User: The target is an archaeal Rieske domain-containing protein: MRWIKTVNITDIKNEEIFSLDLEGREMMLIKKNTEVFALDRICTHERADLSMGFLNEDSVTCPLHLSQFEFETGKALNPPAEGSLKSYKVKIEENVIYVLVD
The starting antibody Fv is: VH: EVQLVQSGAEVKKPGASVKVSCKASGYTSTILIIHWVRQAPGQGLEWIGGILAILGLTKYRQKFQGRVTMTADTSTSTVYMELSSLRSEDTAVYYCARVYAHEIDGEVTSRFDVWGQGTLVTVSS VL: DVQVTQSPSSLSASVGDRVTITCRSSQSLLLVSGKQYLSWYLHKPGKAPQLLIYEASNRFSGVPDRFSGSGSGTDFTLTISSLQPEDFATYYCMQLNYNPYTFGQGTKVEIK

Modelled complex:
Amino acid sequence: MRWIKTVNITDIKNEEIFSLDLEGREMMLIKKNTEVFALDRICTHERADLSMGFLNEDSVTCPLHLSQFEFETGKALNPPAEGSLKSYKVKIEENVIYVLVD
Amino acid sequence: EVQLVQSGAEVKKPGASVKVSCKASGYTSTILIIHWVRQAPGQGLEWIGGILAILGLTKYRQKFQGRVTMTADTSTSTVYMELSSLRSEDTAVYYCARVYAHEIDGEVTSRFDVWGQGTLVTVSS
Amino acid sequence: DVQVTQSPSSLSASVGDRVTITCRSSQSLLLVSGKQYLSWYLHKPGKAPQLLIYEASNRFSGVPDRFSGSGSGTDFTLTISSLQPEDFATYYCMQLNYNPYTFGQGTKVEIK
Repeated sequence: MRWIKTVNITDIKNEEIFSLDLEGREMMLIKKNTEVFALDRICTHERADLSMGFLNEDSVTCPLHLSQFEFETGKALNPPAEGSLKSYKVKIEENVIYVLVD
Repeated sequence: EVQLVQSGAEVKKPGASVKVSCKASGYTSTILIIHWVRQAPGQGLEWIGGILAILGLTKYRQKFQGRVTMTADTSTSTVYMELSSLRSEDTAVYYCARVYAHEIDGEVTSRFDVWGQGTLVTVSS
Repeated sequence: DVQVTQSPSSLSASVGDRVTITCRSSQSLLLVSGKQYLSWYLHKPGKAPQLLIYEASNRFSGVPDRFSGSGSGTDFTLTISSLQPEDFATYYCMQLNYNPYTFGQGTKVEIK
């Protein structure tokens, strides 16, 4: 496991889904206030791309079937999606966002 | 067959706001996702943002954040885009477009398959 | 932002000509899933844009067989095998892989 440098926290607006491809992983960063969450970008139901999705207060909504995934854990909150998104550990050092990958 | 019908042309002064409507008809799904795209004279197409109507959830291109508001009236299958603090460079034809989201086949695709006829907004002093 | 750049910006062609338009993305659009959210639109003045190709190579329903899309990663092509009178228009590629969604600057196809 290793920490990978991504972007500066100031590069992401509050409540923005920031898409990235990190070493072949289709990911997104979500900034809520001072926190940043890192998740897989591909919905576990029907493989929709969540970068085309919409943010709620604590979750991202898949635009195809309205399945919601919690930011912090990636947990699927309602059907039809049942599998969780992979959630990645995040640290912020000197305004730089790092994501822990395997 | 789904159709999107937009409100008519608007003439506005700098600093004003404009609200353009987009009404969906022939619609059989509960999911309506509408994006807005504009074209200024002599320019290409520019994405503004979108709305998931049933939940009222929005996403906006950063450049419009703070000036654009998208809302929906699900009872009439109508979405609205309001752009405030208008400037001359906001003169454009504004289009609404539907993102295809048909789940019967289990197919997941991303595309703007149905477009409104466009609304000319002219901003002049 | 991911830029998509079209080439050429304009071209003149005759009915029956084969036309090729390219679209180059500043980042690869090839997802691990195999999807590439690259679409092509036709736009005529005073009309709404019309979808031609989605996911790089899929022809939208009702679009004539003379239109085809190809390419992968960063380089994409729209081909019109035999240009018809109704095909004189401006063509746009669009990427929907990355926020914000971006269009190419357009390629105007004019009658020669």
Where do they meet?

Advisor: VH Ile33, Leu52 and Leu57 cover a hydrophobic patch formed by target Phe54, Pro63 and Leu66. VH Ser110 and VL Tyr37 meet target Met52, while VL Val32 lies against target Gly24 and Glu26. Numbering is sequential along each chain. Every structure and binding outcome here is computed, not measured.

User: If VL Asn97 changes to Ser, which way does binding move?

Advisor: Probably nowhere. In CDR-L3, Asn97 makes a backbone hydrogen bond to target Ser51, whereas serine only grazes target Ser19 and Ser51. That bond appears dispensable. The parent sequence, meaning the best so far, keeps Asn.

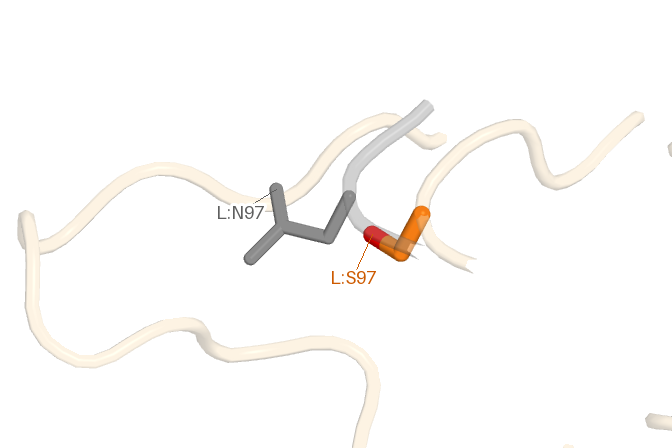
VL Asn97 to Ser, with the old side chain gray and the new one orange; target residues, blue in other close-ups, are too distant to appear. These views use one predicted model apiece and draw its polar contacts as dashes; the text goes by what most predictions agree on, which may be fewer bonds.

User: Does VH Leu52 to Phe make the binder stick better?

Advisor: No, predicted binding is worse. This CDR-H2 leucine rests against target Phe54 and Leu66. With Phe, the model cannot place the binder reliably, so there are no new contacts to compare. A rigid ring may fit poorly here, and Leu stays.

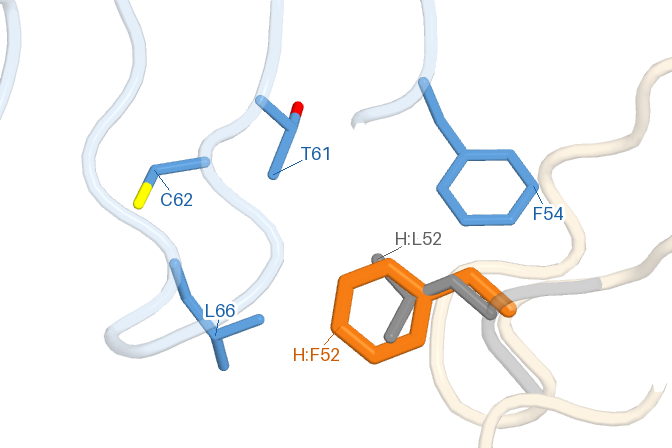
VH Leu52 to Phe, with target Phe54, Thr61, Cys62 and Leu66.

User: What happens in the VH Glu103 to Tyr design?

Advisor: Binding likely stays put. Glutamate in CDR-H3 only brushes target Leu64 and His65, while tyrosine lies against target Glu46 and Leu64. The added contact brings no evident benefit, so the mutation is not kept.

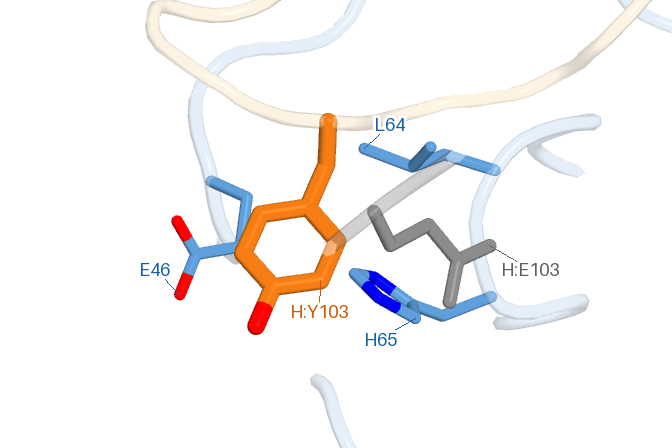
VH Glu103 to Tyr, with the old binder overlaid on the new pose beside target Glu46, Leu64 and His65.

User: Suppose the parent sequence acquires VH Leu52 to Tyr. Where does binding go?

Advisor: Downward, most likely. Leucine's fit against target Phe54 and Leu66 again gives way to an uncertain pose. Both aromatics fare worse, suggesting that this spot prefers a smaller aliphatic side chain. Leu remains.

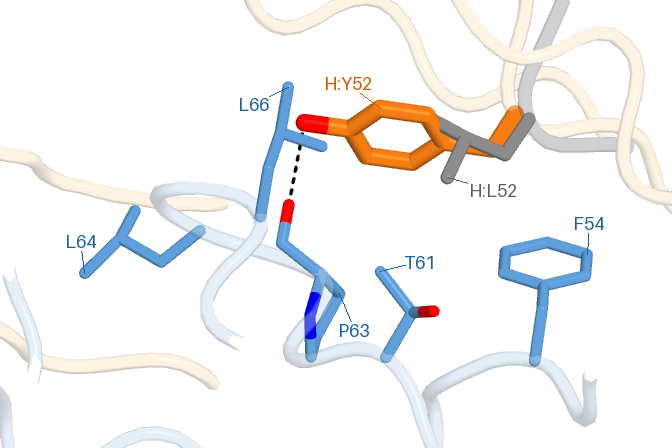
VH Leu52 to Tyr, with target Phe54, Thr61, Pro63, Leu64 and Leu66.

User: Does VL Val32 to Leu improve binding?

Advisor: Yes, the predicted gain is large. In CDR-L1, valine touches target Gly24 and Glu26, with a backbone hydrogen bond to the latter. Leucine spans target Asp21, Gly24, Arg25 and Glu26, and its backbone bonds to Asp21 instead. The extra carbon plausibly lets it cover more of this stretch, although VH Ser110 loses contact with target Met52. This design becomes the parent sequence.

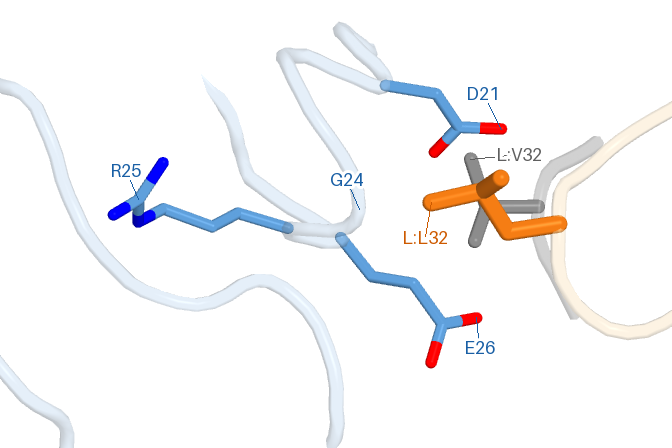
VL Val32 to Leu, with the old binder overlaid on the new pose beside target Asp21, Gly24, Arg25 and Glu26.

User: What does VH Ala101 to Ile do to binding?

Advisor: It likely goes down. Alanine in CDR-H3 hardly reaches target Pro63, while isoleucine leans on target Leu64. These contacts do not explain the decline. The parent sequence keeps Ala.

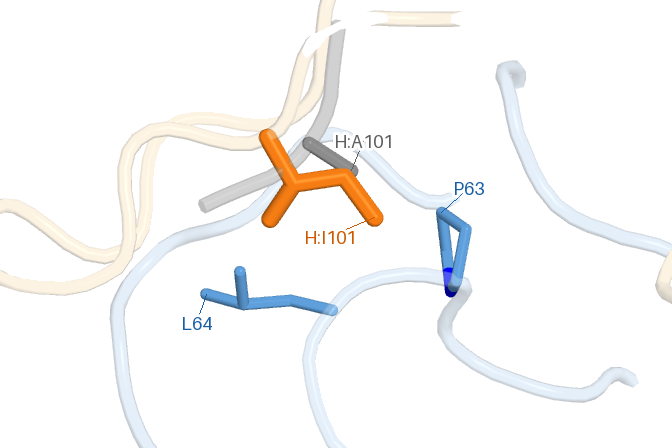
VH Ala101 to Ile, with target Pro63 and Leu64.

User: Which direction does binding take with VH Val99 to Phe?

Advisor: Sharply upward, most likely. This CDR-H3 valine has no consistent target contact, but phenylalanine reaches target Met52 and Pro63, both good nonpolar partners for a ring. Among other shifts, VH Leu52 picks up target Thr61, VH Val108 leaves target Pro63 and Leu64, and VH Glu103 approaches the like-charged target Glu46. The new packing seems to outweigh the costs, and Phe99 is carried forward.

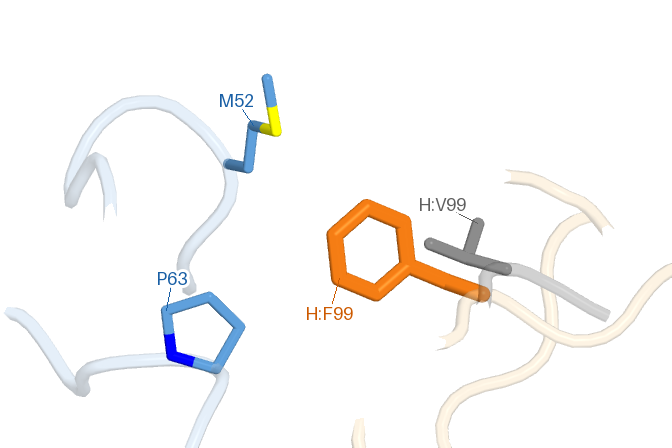
VH Val99 to Phe, with target Met52 and Pro63.

User: Is binding any tighter with VL Leu32 to Tyr?

Advisor: No, it is predicted to weaken. Tyrosine retains the backbone bond to target Asp21, but of leucine's packing partners only target Gly24 remains. New hydrogen bonds from VL Ser33 to target Glu26 apparently cannot compensate, so Leu stays.

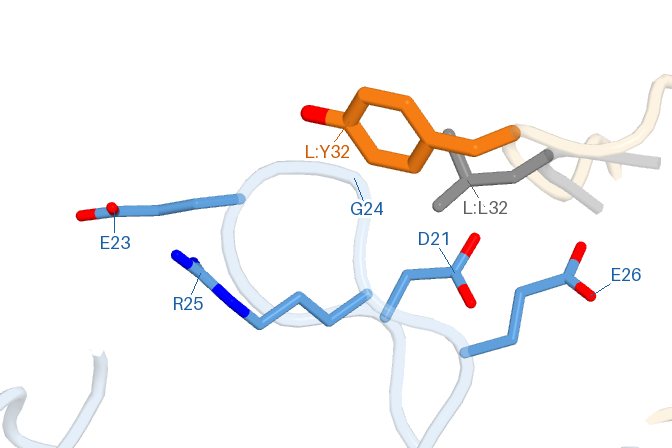
VL Leu32 to Tyr, with target Asp21, Glu23, Gly24, Arg25 and Glu26.

User: How does the VH His102 to Ala design fare?

Advisor: Binding likely holds level. Either residue at this CDR-H3 position only skims target Leu64, so the histidine ring seems to contribute little. VL Asn99 gains a hydrogen bond to the backbone of target Ser51, but the parent sequence is unchanged.

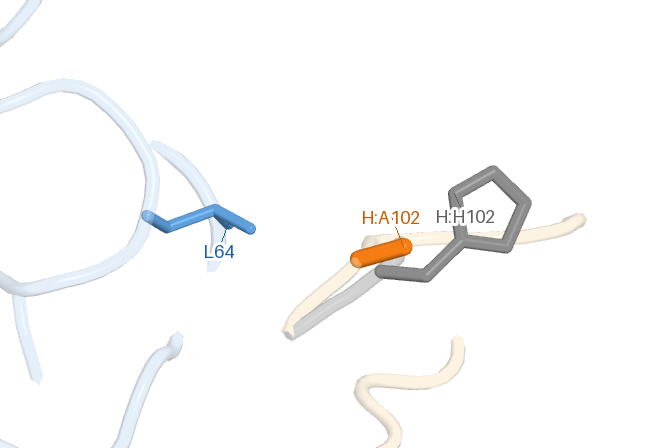
VH His102 to Ala, with target Leu64.

User: If the parent sequence takes VL Leu32 to Lys, how does binding shift?

Advisor: Probably downward. Lysine might seem suited to the acidic target Asp21 and Glu26, yet no salt bridge appears. It touches and hydrogen-bonds to target Gly24 and Glu26 while giving up leucine's contacts with Asp21 and Arg25, which may explain the drop. Leu is retained.

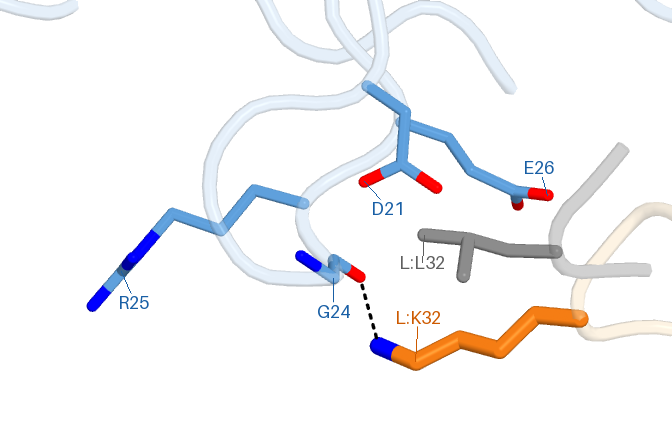
VL Leu32 to Lys, with target Asp21, Gly24, Arg25 and Glu26.

User: Does VH Thr58 to Val strengthen binding?

Advisor: No, modelled binding stays roughly where it is. These similarly shaped side chains in CDR-H2 both make only glancing contact with target Phe54, so swapping a hydroxyl for a methyl probably matters little. Thr stays.

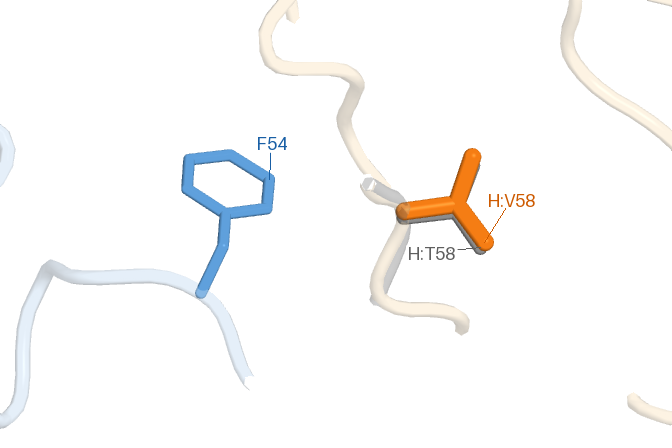
VH Thr58 to Val, with target Phe54.

User: What happens with VL Leu32 to Ile?

Advisor: Binding is likely unchanged. Isoleucine preserves both the backbone bond to target Asp21 and the packing across Asp21, Gly24, Arg25 and Glu26. Either isomer seems to fit, and the parent sequence keeps Leu.

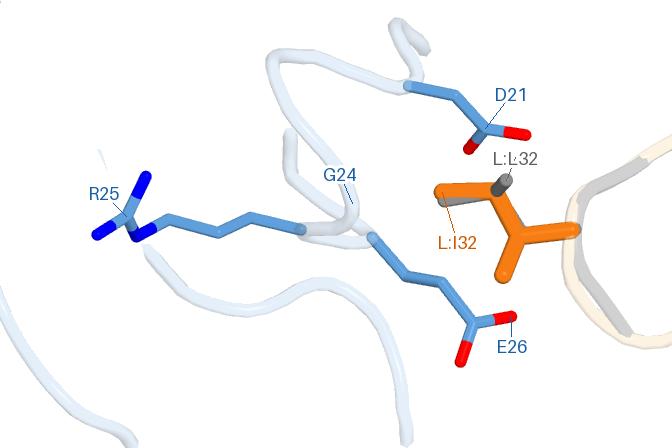
VL Leu32 to Ile, with target Asp21, Gly24, Arg25 and Glu26.

User: Suppose the current parent sequence acquires VH Ala101 to Ile. Which way does binding go?

Advisor: Upward, most likely. Alanine only grazes target Pro63 and Leu64, whereas isoleucine now settles against both. VL Asn99 gains a hydrogen bond to the backbone of target Ser51, and VH Lys59 loses one to that of target Met52. The only sequence difference from the earlier Ile101 design is VH Phe99, which may seat the loop so that isoleucine fits. This mutation is carried forward.

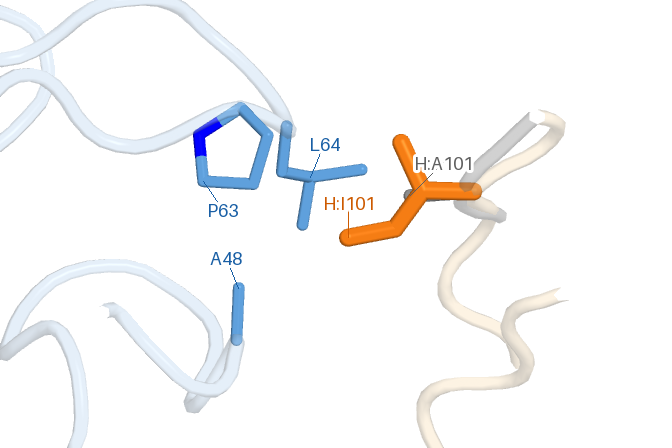
VH Ala101 to Ile, with target Ala48, Pro63 and Leu64.

User: Does VH His102 to Ile help the binder hold on?

Advisor: No, expected binding is about the same. Like histidine, isoleucine scarcely meets target Leu64. Some contacts elsewhere disappear without evident cost, including that of VH Phe99 with target Pro63. His stays.

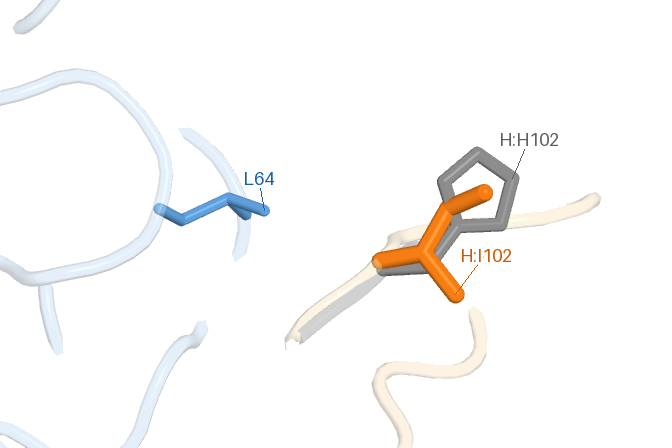
VH His102 to Ile, with target Leu64.

User: What becomes of binding with VL Leu32 to Thr?

Advisor: It likely falls steeply. Threonine packs only against target Gly24, and the backbone bond moves from target Asp21 to Glu26, as with valine. It is probably too short and polar to replace leucine, which remains.

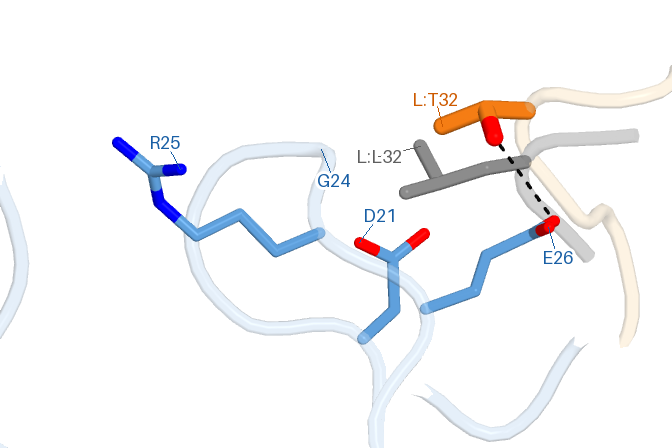
VL Leu32 to Thr, with target Asp21, Gly24, Arg25 and Glu26.

User: If VH Ser110 changes to Gln, where does binding head?

Advisor: Downward, in the prediction. Both residues contact target Met52 from CDR-H3. With glutamine, VL Leu96 and Tyr101 also reach that methionine, while VL Asn99 loses its bond to target Ser51. This mixed exchange offers no clear cause, and Ser stays.

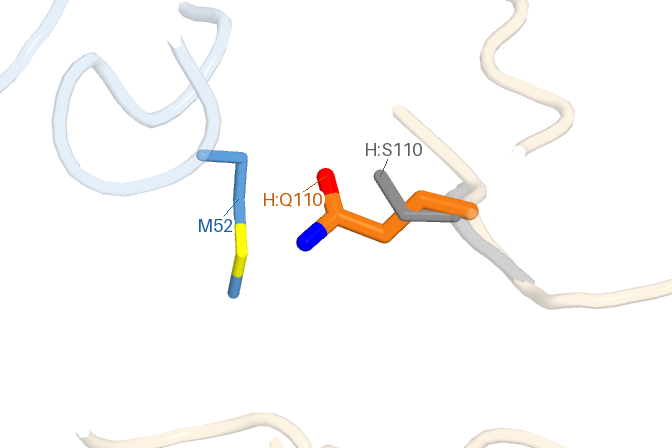
VH Ser110 to Gln, with target Met52.

User: Which design ranks best overall?

Advisor: The one combining VL Val32 to Leu, VH Val99 to Phe and VH Ala101 to Ile. It has a confidently modelled interface and is predicted to bind far better than the start.
Its sequence is: VH: EVQLVQSGAEVKKPGASVKVSCKASGYTSTILIIHWVRQAPGQGLEWIGGILAILGLTKYRQKFQGRVTMTADTSTSTVYMELSSLRSEDTAVYYCARFYIHEIDGEVTSRFDVWGQGTLVTVSS VL: DVQVTQSPSSLSASVGDRVTITCRSSQSLLLLSGKQYLSWYLHKPGKAPQLLIYEASNRFSGVPDRFSGSGSGTDFTLTISSLQPEDFATYYCMQLNYNPYTFGQGTKVEIK

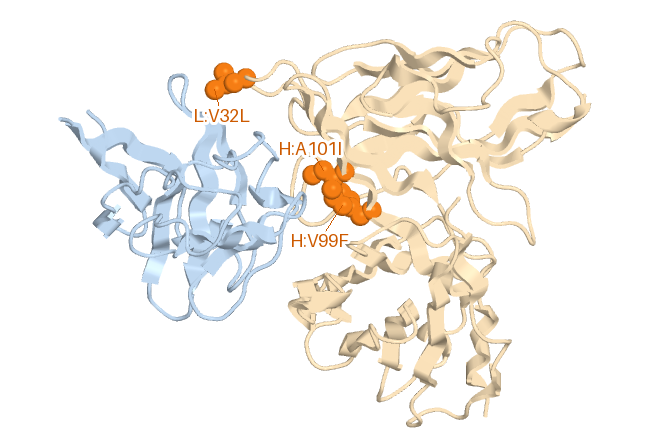
The whole final complex, with the target pale blue, the binder pale orange and the side chains that differ from the start as orange spheres.

User: What does this target want from a binder?

Advisor: The predictions favor hydrophobic side chains sized to each spot. At VL 32, that means Leu or Ile, covering target Asp21 and Gly24 through Glu26 with a backbone bond to Asp21. In VH, they favor Leu52 against target Phe54 and Leu66, Phe99 against target Met52 and Pro63, and Ile101 against target Pro63 and Leu64.

They disfavor Val, Thr, Lys or Tyr at VL 32, Phe or Tyr at VH 52, Gln at VH 110, and VH Ile101 without Phe99. The mutations tried at VL 97 and VH 58, 102 and 103 make little predicted difference.